Side-chain edits in a minibinder for a Brevibacillus ferritin-like protein

The target is a DNA-binding ferritin-like protein from Brevibacillus.

Target sequence: MLGTQTYQGMLHKIGEVKENPIRFDTMQAKQVSDALNPLLASIYTLYHQIKKHHWVVEGPQFRDLHQMLDEFAARLLKLADDLAERITVLAAYPISSPRKQQELCVFPVEEEGVFDLRFMLQNDLQAYQEIIVRYRDVIRLVANTGDFGSEHLLKAQLEQLEFDAHHLEHVLEADTLTRR

Starting minibinder sequence: MEELIRRIEDILDRPENITEEMAIAILEAGAELKGQGDPGDVEEIRRLAEEAFEAAQSFRRAAYLGDPEARRKARVLFRLEFLVEWVASQVESQ

Modelled complex:
Amino acid sequence: MLGTQTYQGMLHKIGEVKENPIRFDTMQAKQVSDALNPLLASIYTLYHQIKKHHWVVEGPQFRDLHQMLDEFAARLLKLADDLAERITVLAAYPISSPRKQQELCVFPVEEEGVFDLRFMLQNDLQAYQEIIVRYRDVIRLVANTGDFGSEHLLKAQLEQLEFDAHHLEHVLEADTLTRR
Amino acid sequence: MEELIRRIEDILDRPENITEEMAIAILEAGAELKGQGDPGDVEEIRRLAEEAFEAAQSFRRAAYLGDPEARRKARVLFRLEFLVEWVASQVESQ
């Protein structure tokens, strides 16, 4: 063949898996990559939610929460990059569009608008918790396939997510957090 | 196989009551039936995954508004859809 590809030409679909250079079974690589993309979608969606809250946070706790949320967002962005790279190692293709992020995200996306501080932080904690549960499910899946590279990556990411959720829970329990 | 499918159907009748233990049991039952599903079994299990997804979408609007019950139902149904799809792949004949 043949002809040159046009801008409308598609070389590979999301969900397509080629033979990989790490000698991992192609059907299992598809199963794993199909499970990683919802994690990627969810991490990006949470990143945007955290950045929104970082932008709009007000009140006496502003400085500390502004900085904390910015740090959470930075970690989420790194997690997303590492997930996407793992998907390509499996010879699969990561999702990227906002539409796919919304479609595959494992938690309900927060509605547009500005909410009170406690509500925003509770939404963040709930999103972390839903992602954490899905990480545990996917870790079990990849362990069953023998994809120990993905298992290792996900366990390390899970620990980071749990630590941020723990910090967020402590903020919600602090005596100084405005409830109203 | 028929028991597994019926079990998933029972959960879909009350998806807000799913627990981690129930999810693990579904996954374990699927693992015991690995490779034993004919195309009809796999199609039915994937249909049930779609049913869970559609149910989750029905609660999405209220969850956006912060309704904690709708949020919980949407969360459970999204997780159920994932678990059922995983089982479908697991039982599929190779």

All structures and binding effects described here come from computation, not measurement.

The first design makes R71T and W86V in helix 4 of the starting binder, our initial working design. From what the model says, the pair likely diminishes binding. Beforehand, binder Arg71 hydrogen-bonds to target Gln126, and binder Trp86 lies against target Asp137, Arg140 and Leu141. Afterward, the binder cannot be placed reliably. Both replacements are short and branched and probably lack the reach, but we cannot separate their effects.

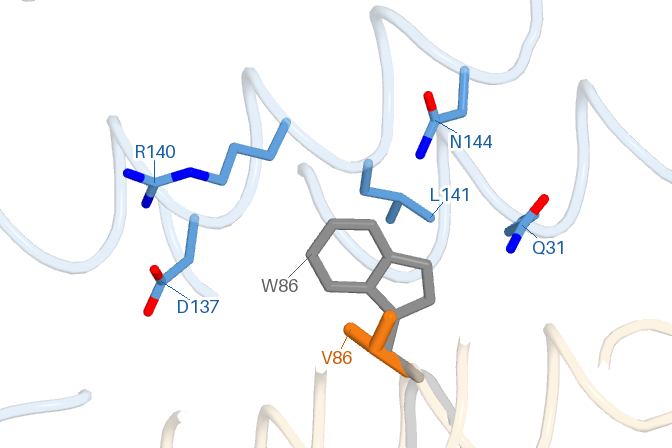
W86V beside target Asp137, Arg140 and Leu141, with the old side chain gray, the new one orange and target residues blue. Dashes in these pictures mark polar contacts in a single prediction; the text counts only contacts that most of the models share.

In the A29L and F82N variant, predicted recognition of the target is poorer than in the working design. Binder Ala29, in helix 2, has no lasting target contact, whereas Phe82, in helix 4, rests on target Arg134, Asp137 and Val138. The variant yields no dependable complex. Trading a broad ring for a small polar amide is the likelier cause, though neither edit is tested alone.

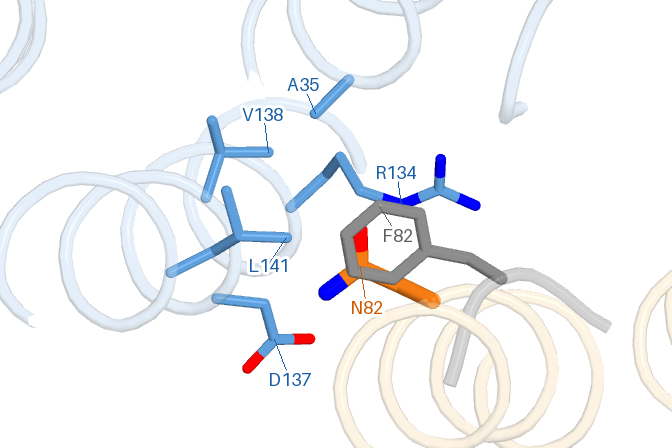
F82N among target Ala35, Arg134, Asp137, Val138 and Leu141.

If you make L83V in this binder, predicted binding goes down. Binder Leu83, in helix 4, only grazes target Asp137, yet with valine the docking becomes uncertain. So faint a contact hardly explains the loss. Valine branches close to the backbone and suits helices less well than leucine, which may matter here.

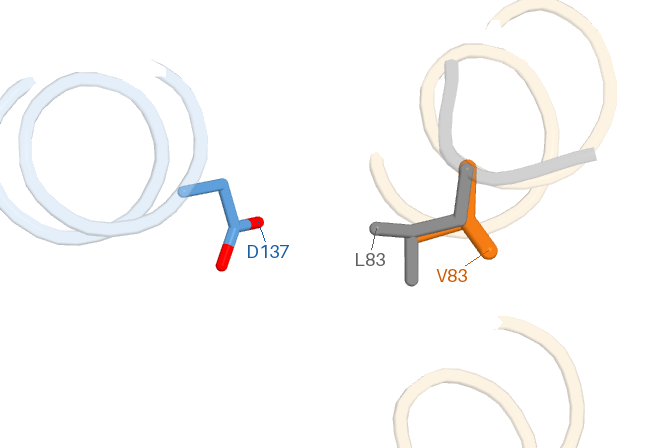
L83V next to target Asp137.

Here F53Y and F78Y are examined together. Modelled binding is essentially unaffected. With either ring, binder residue 53 in helix 3 brushes target Glu103, and residue 78 in helix 4 keeps a backbone hydrogen bond with target Arg134. Elsewhere, binder Leu27 meets target Leu141, and binder Trp86 leaves target Arg140 to pack and hydrogen-bond with Gln31. The added hydroxyls seem tolerated, but neither edit is kept.

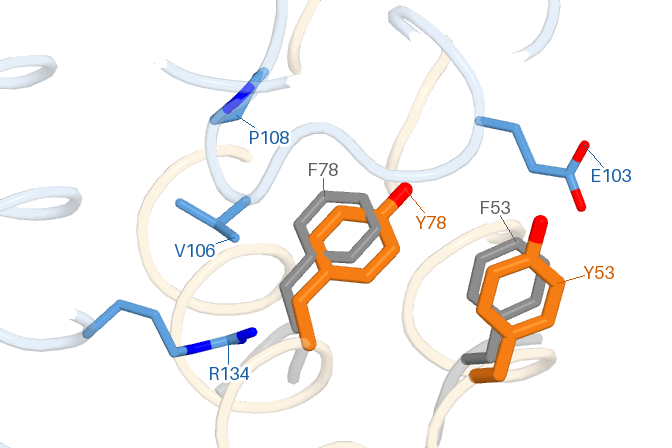
F53Y and F78Y with target Glu103, Val106, Pro108 and Arg134.

According to the model, W86Y likely weakens binding. Binder Trp86 covers target Asp137, Arg140 and Leu141, while the tyrosine variant has no trustworthy bound arrangement. An aromatic ring alone is apparently insufficient, and the site may need the larger surface of tryptophan. The starting sequence remains the working design.

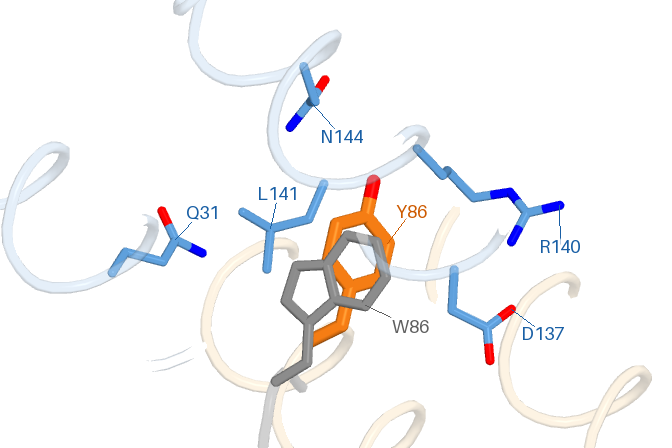
W86Y near target Gln31, Asp137, Arg140 and Leu141.

In the Y64S and L83F variant, predicted recognition is greatly improved over the working design. Binder Tyr64, in helix 3, leans on target Val109 and Glu111, and serine gives up that packing. At binder position 83, phenylalanine settles against target Asp137, which leucine scarcely reaches. Binder Leu27 and Arg60 gain contact with target Leu141 and Pro108, respectively. Binder Trp86 trades target Arg140 for a backbone hydrogen bond with Gln31, and binder Arg75 loses its salt bridge to target Glu130.

Fuller packing at position 83 is a plausible reason, but removing the tyrosine could also let the binder seat differently, so the credit belongs to the pair. Both edits enter the working design.

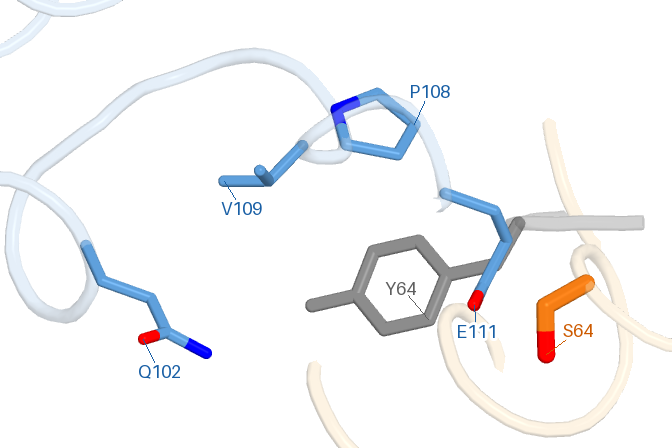
Y64S with target Gln102, Pro108, Val109 and Glu111.

If you now make I24E, computed binding goes up. Binder Ile24, in helix 2, has no stable partner on the target. Glutamate forms a salt bridge with target Arg140, although it also approaches the like-charged Asp137. Binder Phe83 gains contact with target Leu141, while binder Arg79 leaves target Val133 and nears Arg140. The new attraction and packing appear to outweigh the repulsions, and I24E is carried forward.

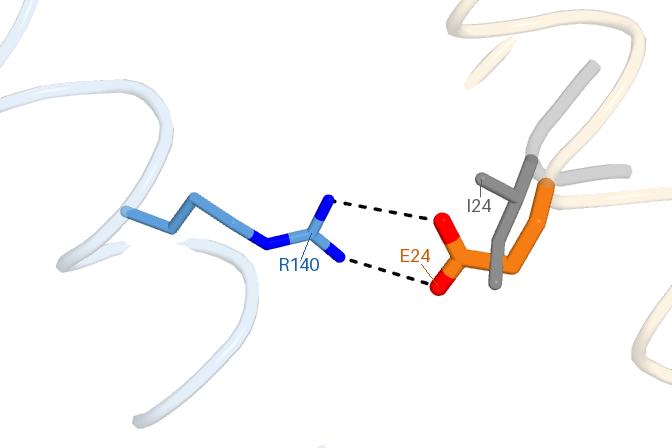
I24E beside target Arg140.

Here F82N and W86F are examined. Predicted binding is sharply diminished by them. In the working design, binder Phe82 nestles among target Ala35, Arg134, Asp137, Val138 and Leu141. One helical turn along, Trp86 contacts target Gln31, Leu141, Val142 and Thr145. With both replaced, the model finds no convincing complex. These rings probably form the hydrophobic center of the interface, though their shares of the loss are unknown.

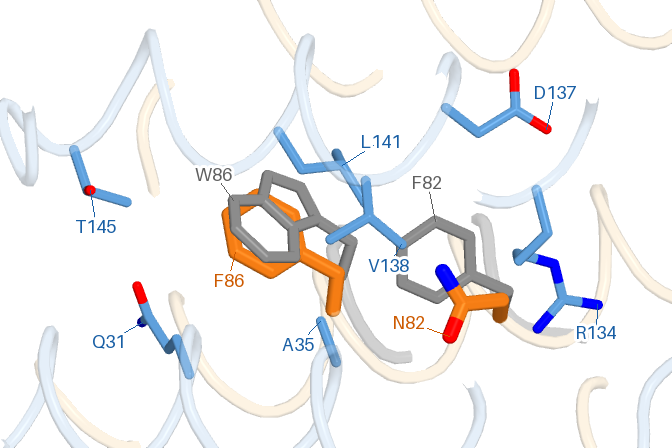
F82N and W86F with target Gln31, Ala35, Arg134, Val138 and Leu141.

From what the model says, E24L likely diminishes binding. The salt bridge from binder Glu24 to target Arg140 gives way to a glancing contact, and binder Phe83 loses target Leu141. Leucine and isoleucine both fare worse than glutamate, which suggests that this position contributes through charge. Glu24 stays.

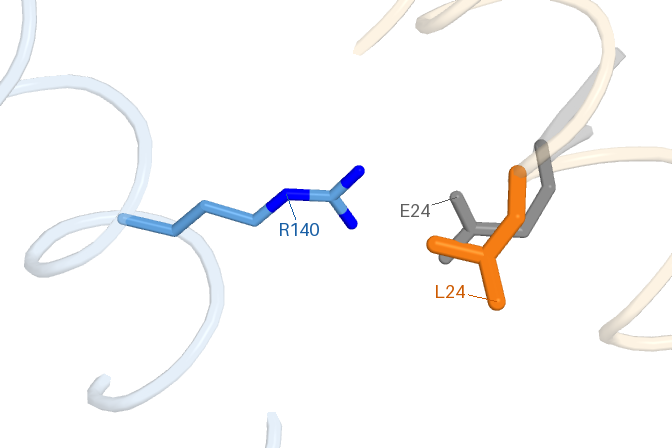
E24L beside target Arg140.

In the W86I variant, modelled recognition is far poorer than in the working design. Isoleucine retains target Leu141 but loses the tryptophan's contacts with Gln31, Val142 and Thr145, including the backbone hydrogen bond. Binder Leu27 and Phe83 also come away from target Leu141, and binder Ser89 from target Gln31. Hydrophobicity alone seems inadequate, perhaps because the large ring helps seat its neighbors.

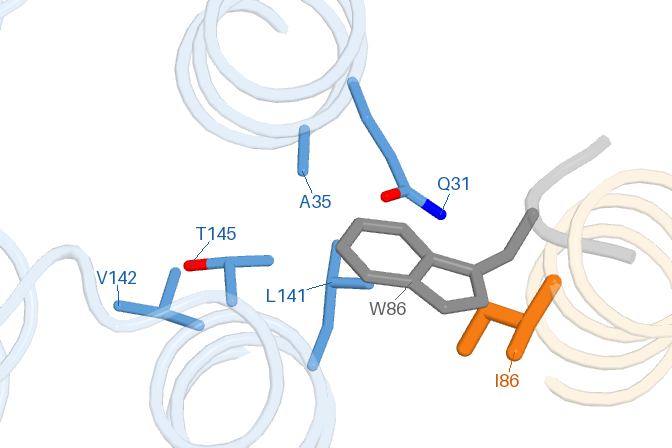
W86I among target Gln31, Leu141, Val142 and Thr145.

If you make L27Y, binding is expected to drop steeply. Binder Leu27, in helix 2, sits against target Leu141, and tyrosine reaches both that residue and Arg140. However, binder Phe83 loses target Leu141, and binder Trp86 loses its hydrogen bond with target Gln31. The bulkier ring may crowd the patch, gaining contact at its neighbors' expense.

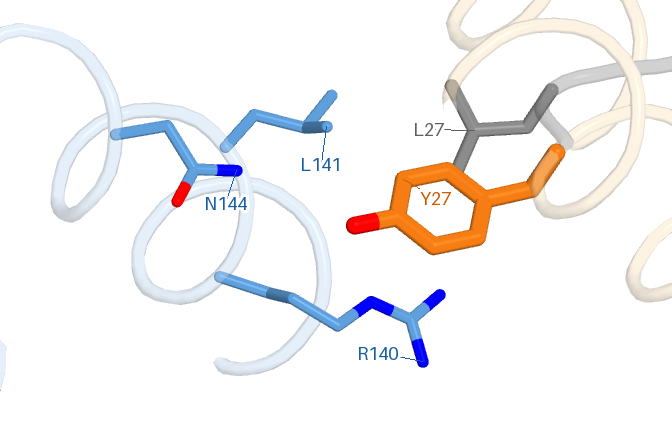
L27Y near target Arg140, Leu141 and Asn144.

Here W86K is examined. Computed binding is greatly reduced by it. Of the tryptophan's target partners, lysine keeps only Leu141, and binder Leu27, Phe83 and Ser89 lose the same contacts as with isoleucine. New contacts from binder Arg60, Ser64 and Arg79 to target Phe107, Val109 and Val133, respectively, do not compensate. A flexible, charged chain is presumably a poor substitute for a flat ring on this largely nonpolar surface.

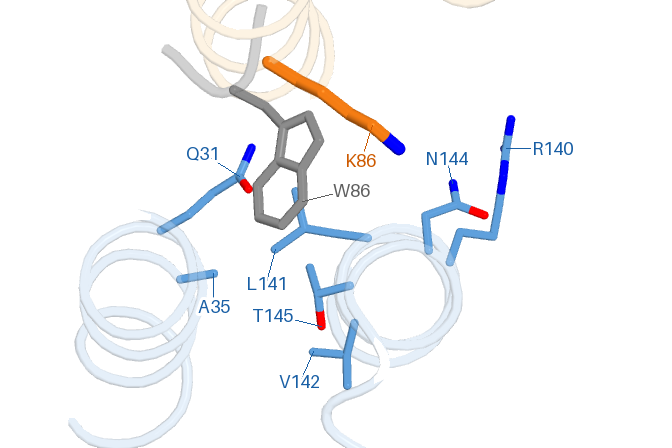
W86K among target Gln31, Arg140, Leu141, Val142 and Thr145.

The model indicates that F53G likely has little effect on binding. Binder Phe53 only skims target Glu103, and glycine makes no persistent contact. Since both tyrosine and glycine are tolerated, the position appears peripheral. The working design keeps Phe53.

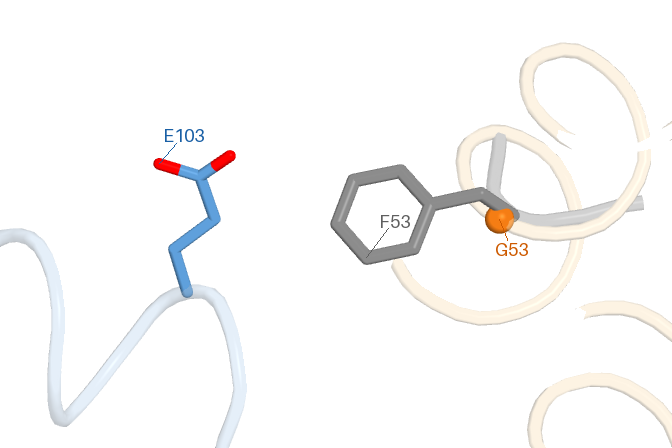
F53G next to target Glu103.

In the F83Y variant, predicted recognition is poorer than in the working design. Tyrosine preserves the packing of binder Phe83 against target Asp137 and Leu141 and adds hydrogen bonds to Asp137 and Arg140. The contacts therefore do not explain the decline. One possibility is that stripping water from these polar groups costs more than the new bonds return.

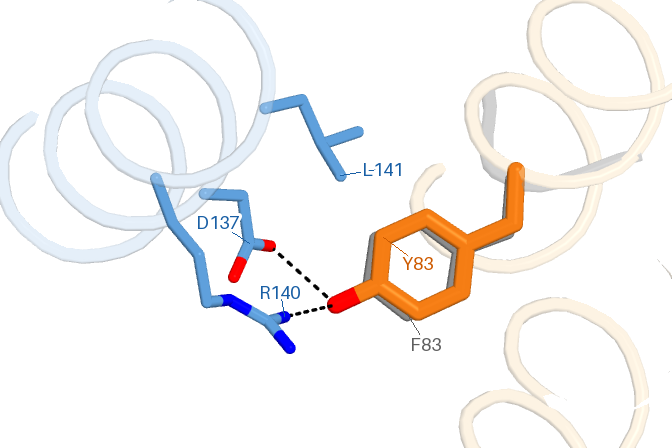
F83Y with target Asp137, Arg140 and Leu141.

If you make R79D, modelled binding goes down. Binder Arg79, in helix 4, forms a salt bridge with target Asp137 while lying near the positive Arg140. Aspartate instead pairs with target Arg134 and lies near the negative Asp137. Each residue thus meets both attraction and repulsion. Arginine may strike the better balance because its long chain has more freedom to position the charge, and it also favors a helix more.

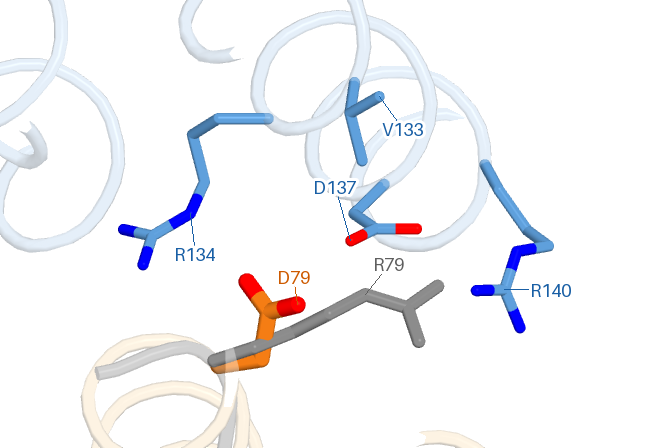
R79D among target Val133, Arg134, Asp137 and Arg140.

Here A74F is examined. Predicted binding is enhanced by it. Binder Ala74, in helix 4, makes no sustained target contact, but phenylalanine reaches Val106, Phe107 and Pro108 in a target loop. Binder Phe78 also gains target Leu104 and Cys105, while binder Arg60 loses target Pro108 and a hydrogen bond to the Cys105 backbone. Covering this nonpolar loop seems worth the trade, and A74F joins the working design.

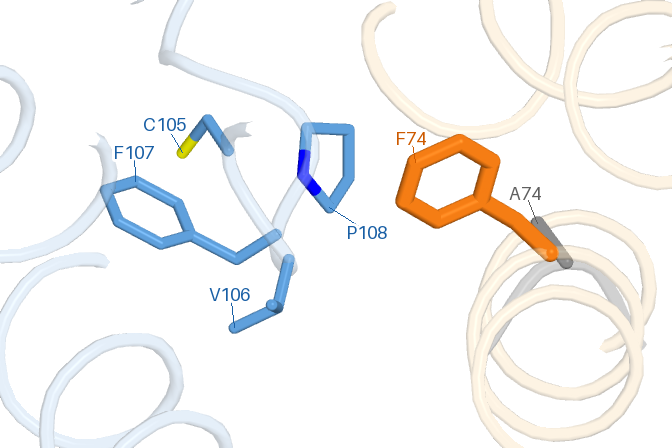
A74F beside target Cys105, Val106, Phe107 and Pro108.

From what the model says, F78M with F82E likely diminishes binding. Methionine at binder position 78 keeps the backbone hydrogen bond with target Arg134 but loses the ring's packing against Leu104, Cys105 and Val106. Glutamate at binder position 82 forms a salt bridge with target Arg134 but abandons Ala35, Asp137, Val138 and Leu141. The charge pair apparently cannot repay the lost packing, although either edit could dominate. Neither is kept.

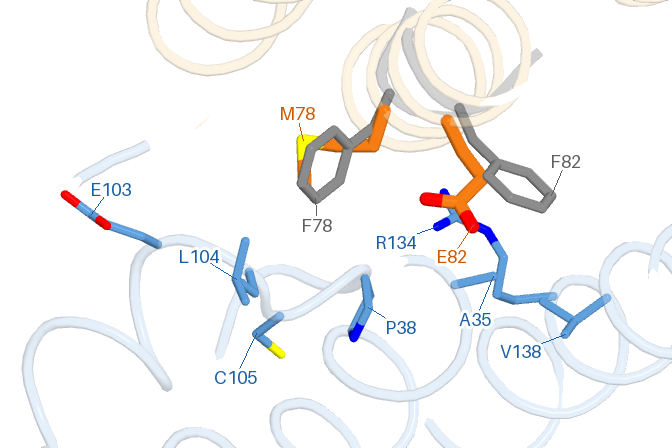
F78M and F82E with target Ala35, Leu104, Cys105, Arg134 and Val138.

In the E92F variant, computed recognition is about equal to that of the working design. Binder residue 92 lies in a loop near the chain's end and touches target Met27 as either glutamate or phenylalanine. The ring finds no new partner, which may explain the indifference, and Glu92 is retained.

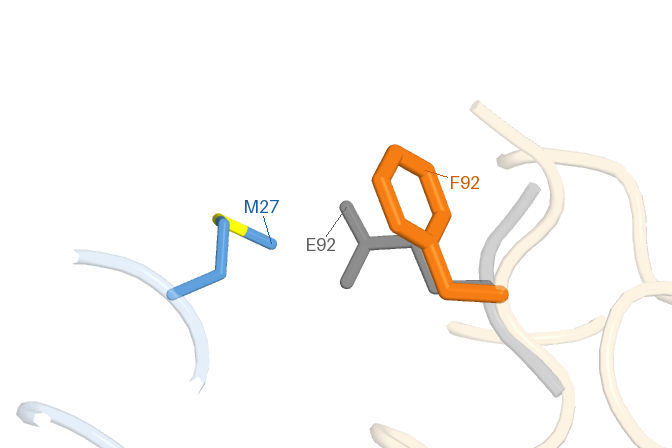
E92F next to target Met27.

The best design overall carries I24E, Y64S, A74F and L83F. It has a confidently modelled interface and is predicted to bind far better than the start.

Final sequence: MEELIRRIEDILDRPENITEEMAEAILEAGAELKGQGDPGDVEEIRRLAEEAFEAAQSFRRAASLGDPEARRKFRVLFRLEFFVEWVASQVESQ

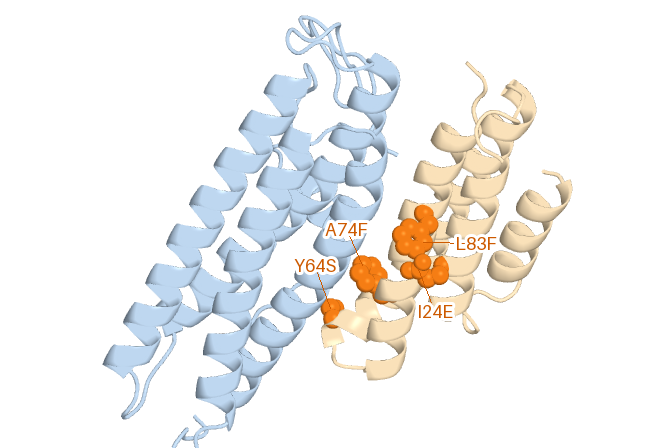
The whole final complex, with the target pale blue, the binder pale orange and side chains that differ from the start as orange spheres.

The predictions favor a binder whose helix 4 presents an aromatic face to this target. The clearest case is binder Trp86, over target Gln31, Leu141, Val142 and Thr145, where tyrosine, isoleucine and lysine each fall short. Binder Phe82 appears to anchor the adjoining patch around target Val138, although its polar replacements occur only in paired edits. Binder Phe74 and Phe78 cover the target stretch from Leu104 to Pro108. At binder position 83, phenylalanine is preferred to tyrosine, and leucine to valine, while the benefit of phenylalanine over leucine cannot be separated from Y64S.

Around that face, the predictions favor binder Leu27 against target Leu141, and complementary charges, with binder Glu24 facing target Arg140 and binder Arg79 facing target Asp137. Binder positions 53 and 92 tolerate the changes tried. The things to avoid are shrinking the central rings or making them polar, putting a bulky ring at position 27, and removing the charge at 24 or reversing it at 79. An added hydrogen bond or salt bridge does not by itself ensure better predicted binding, especially when it comes at the cost of packing.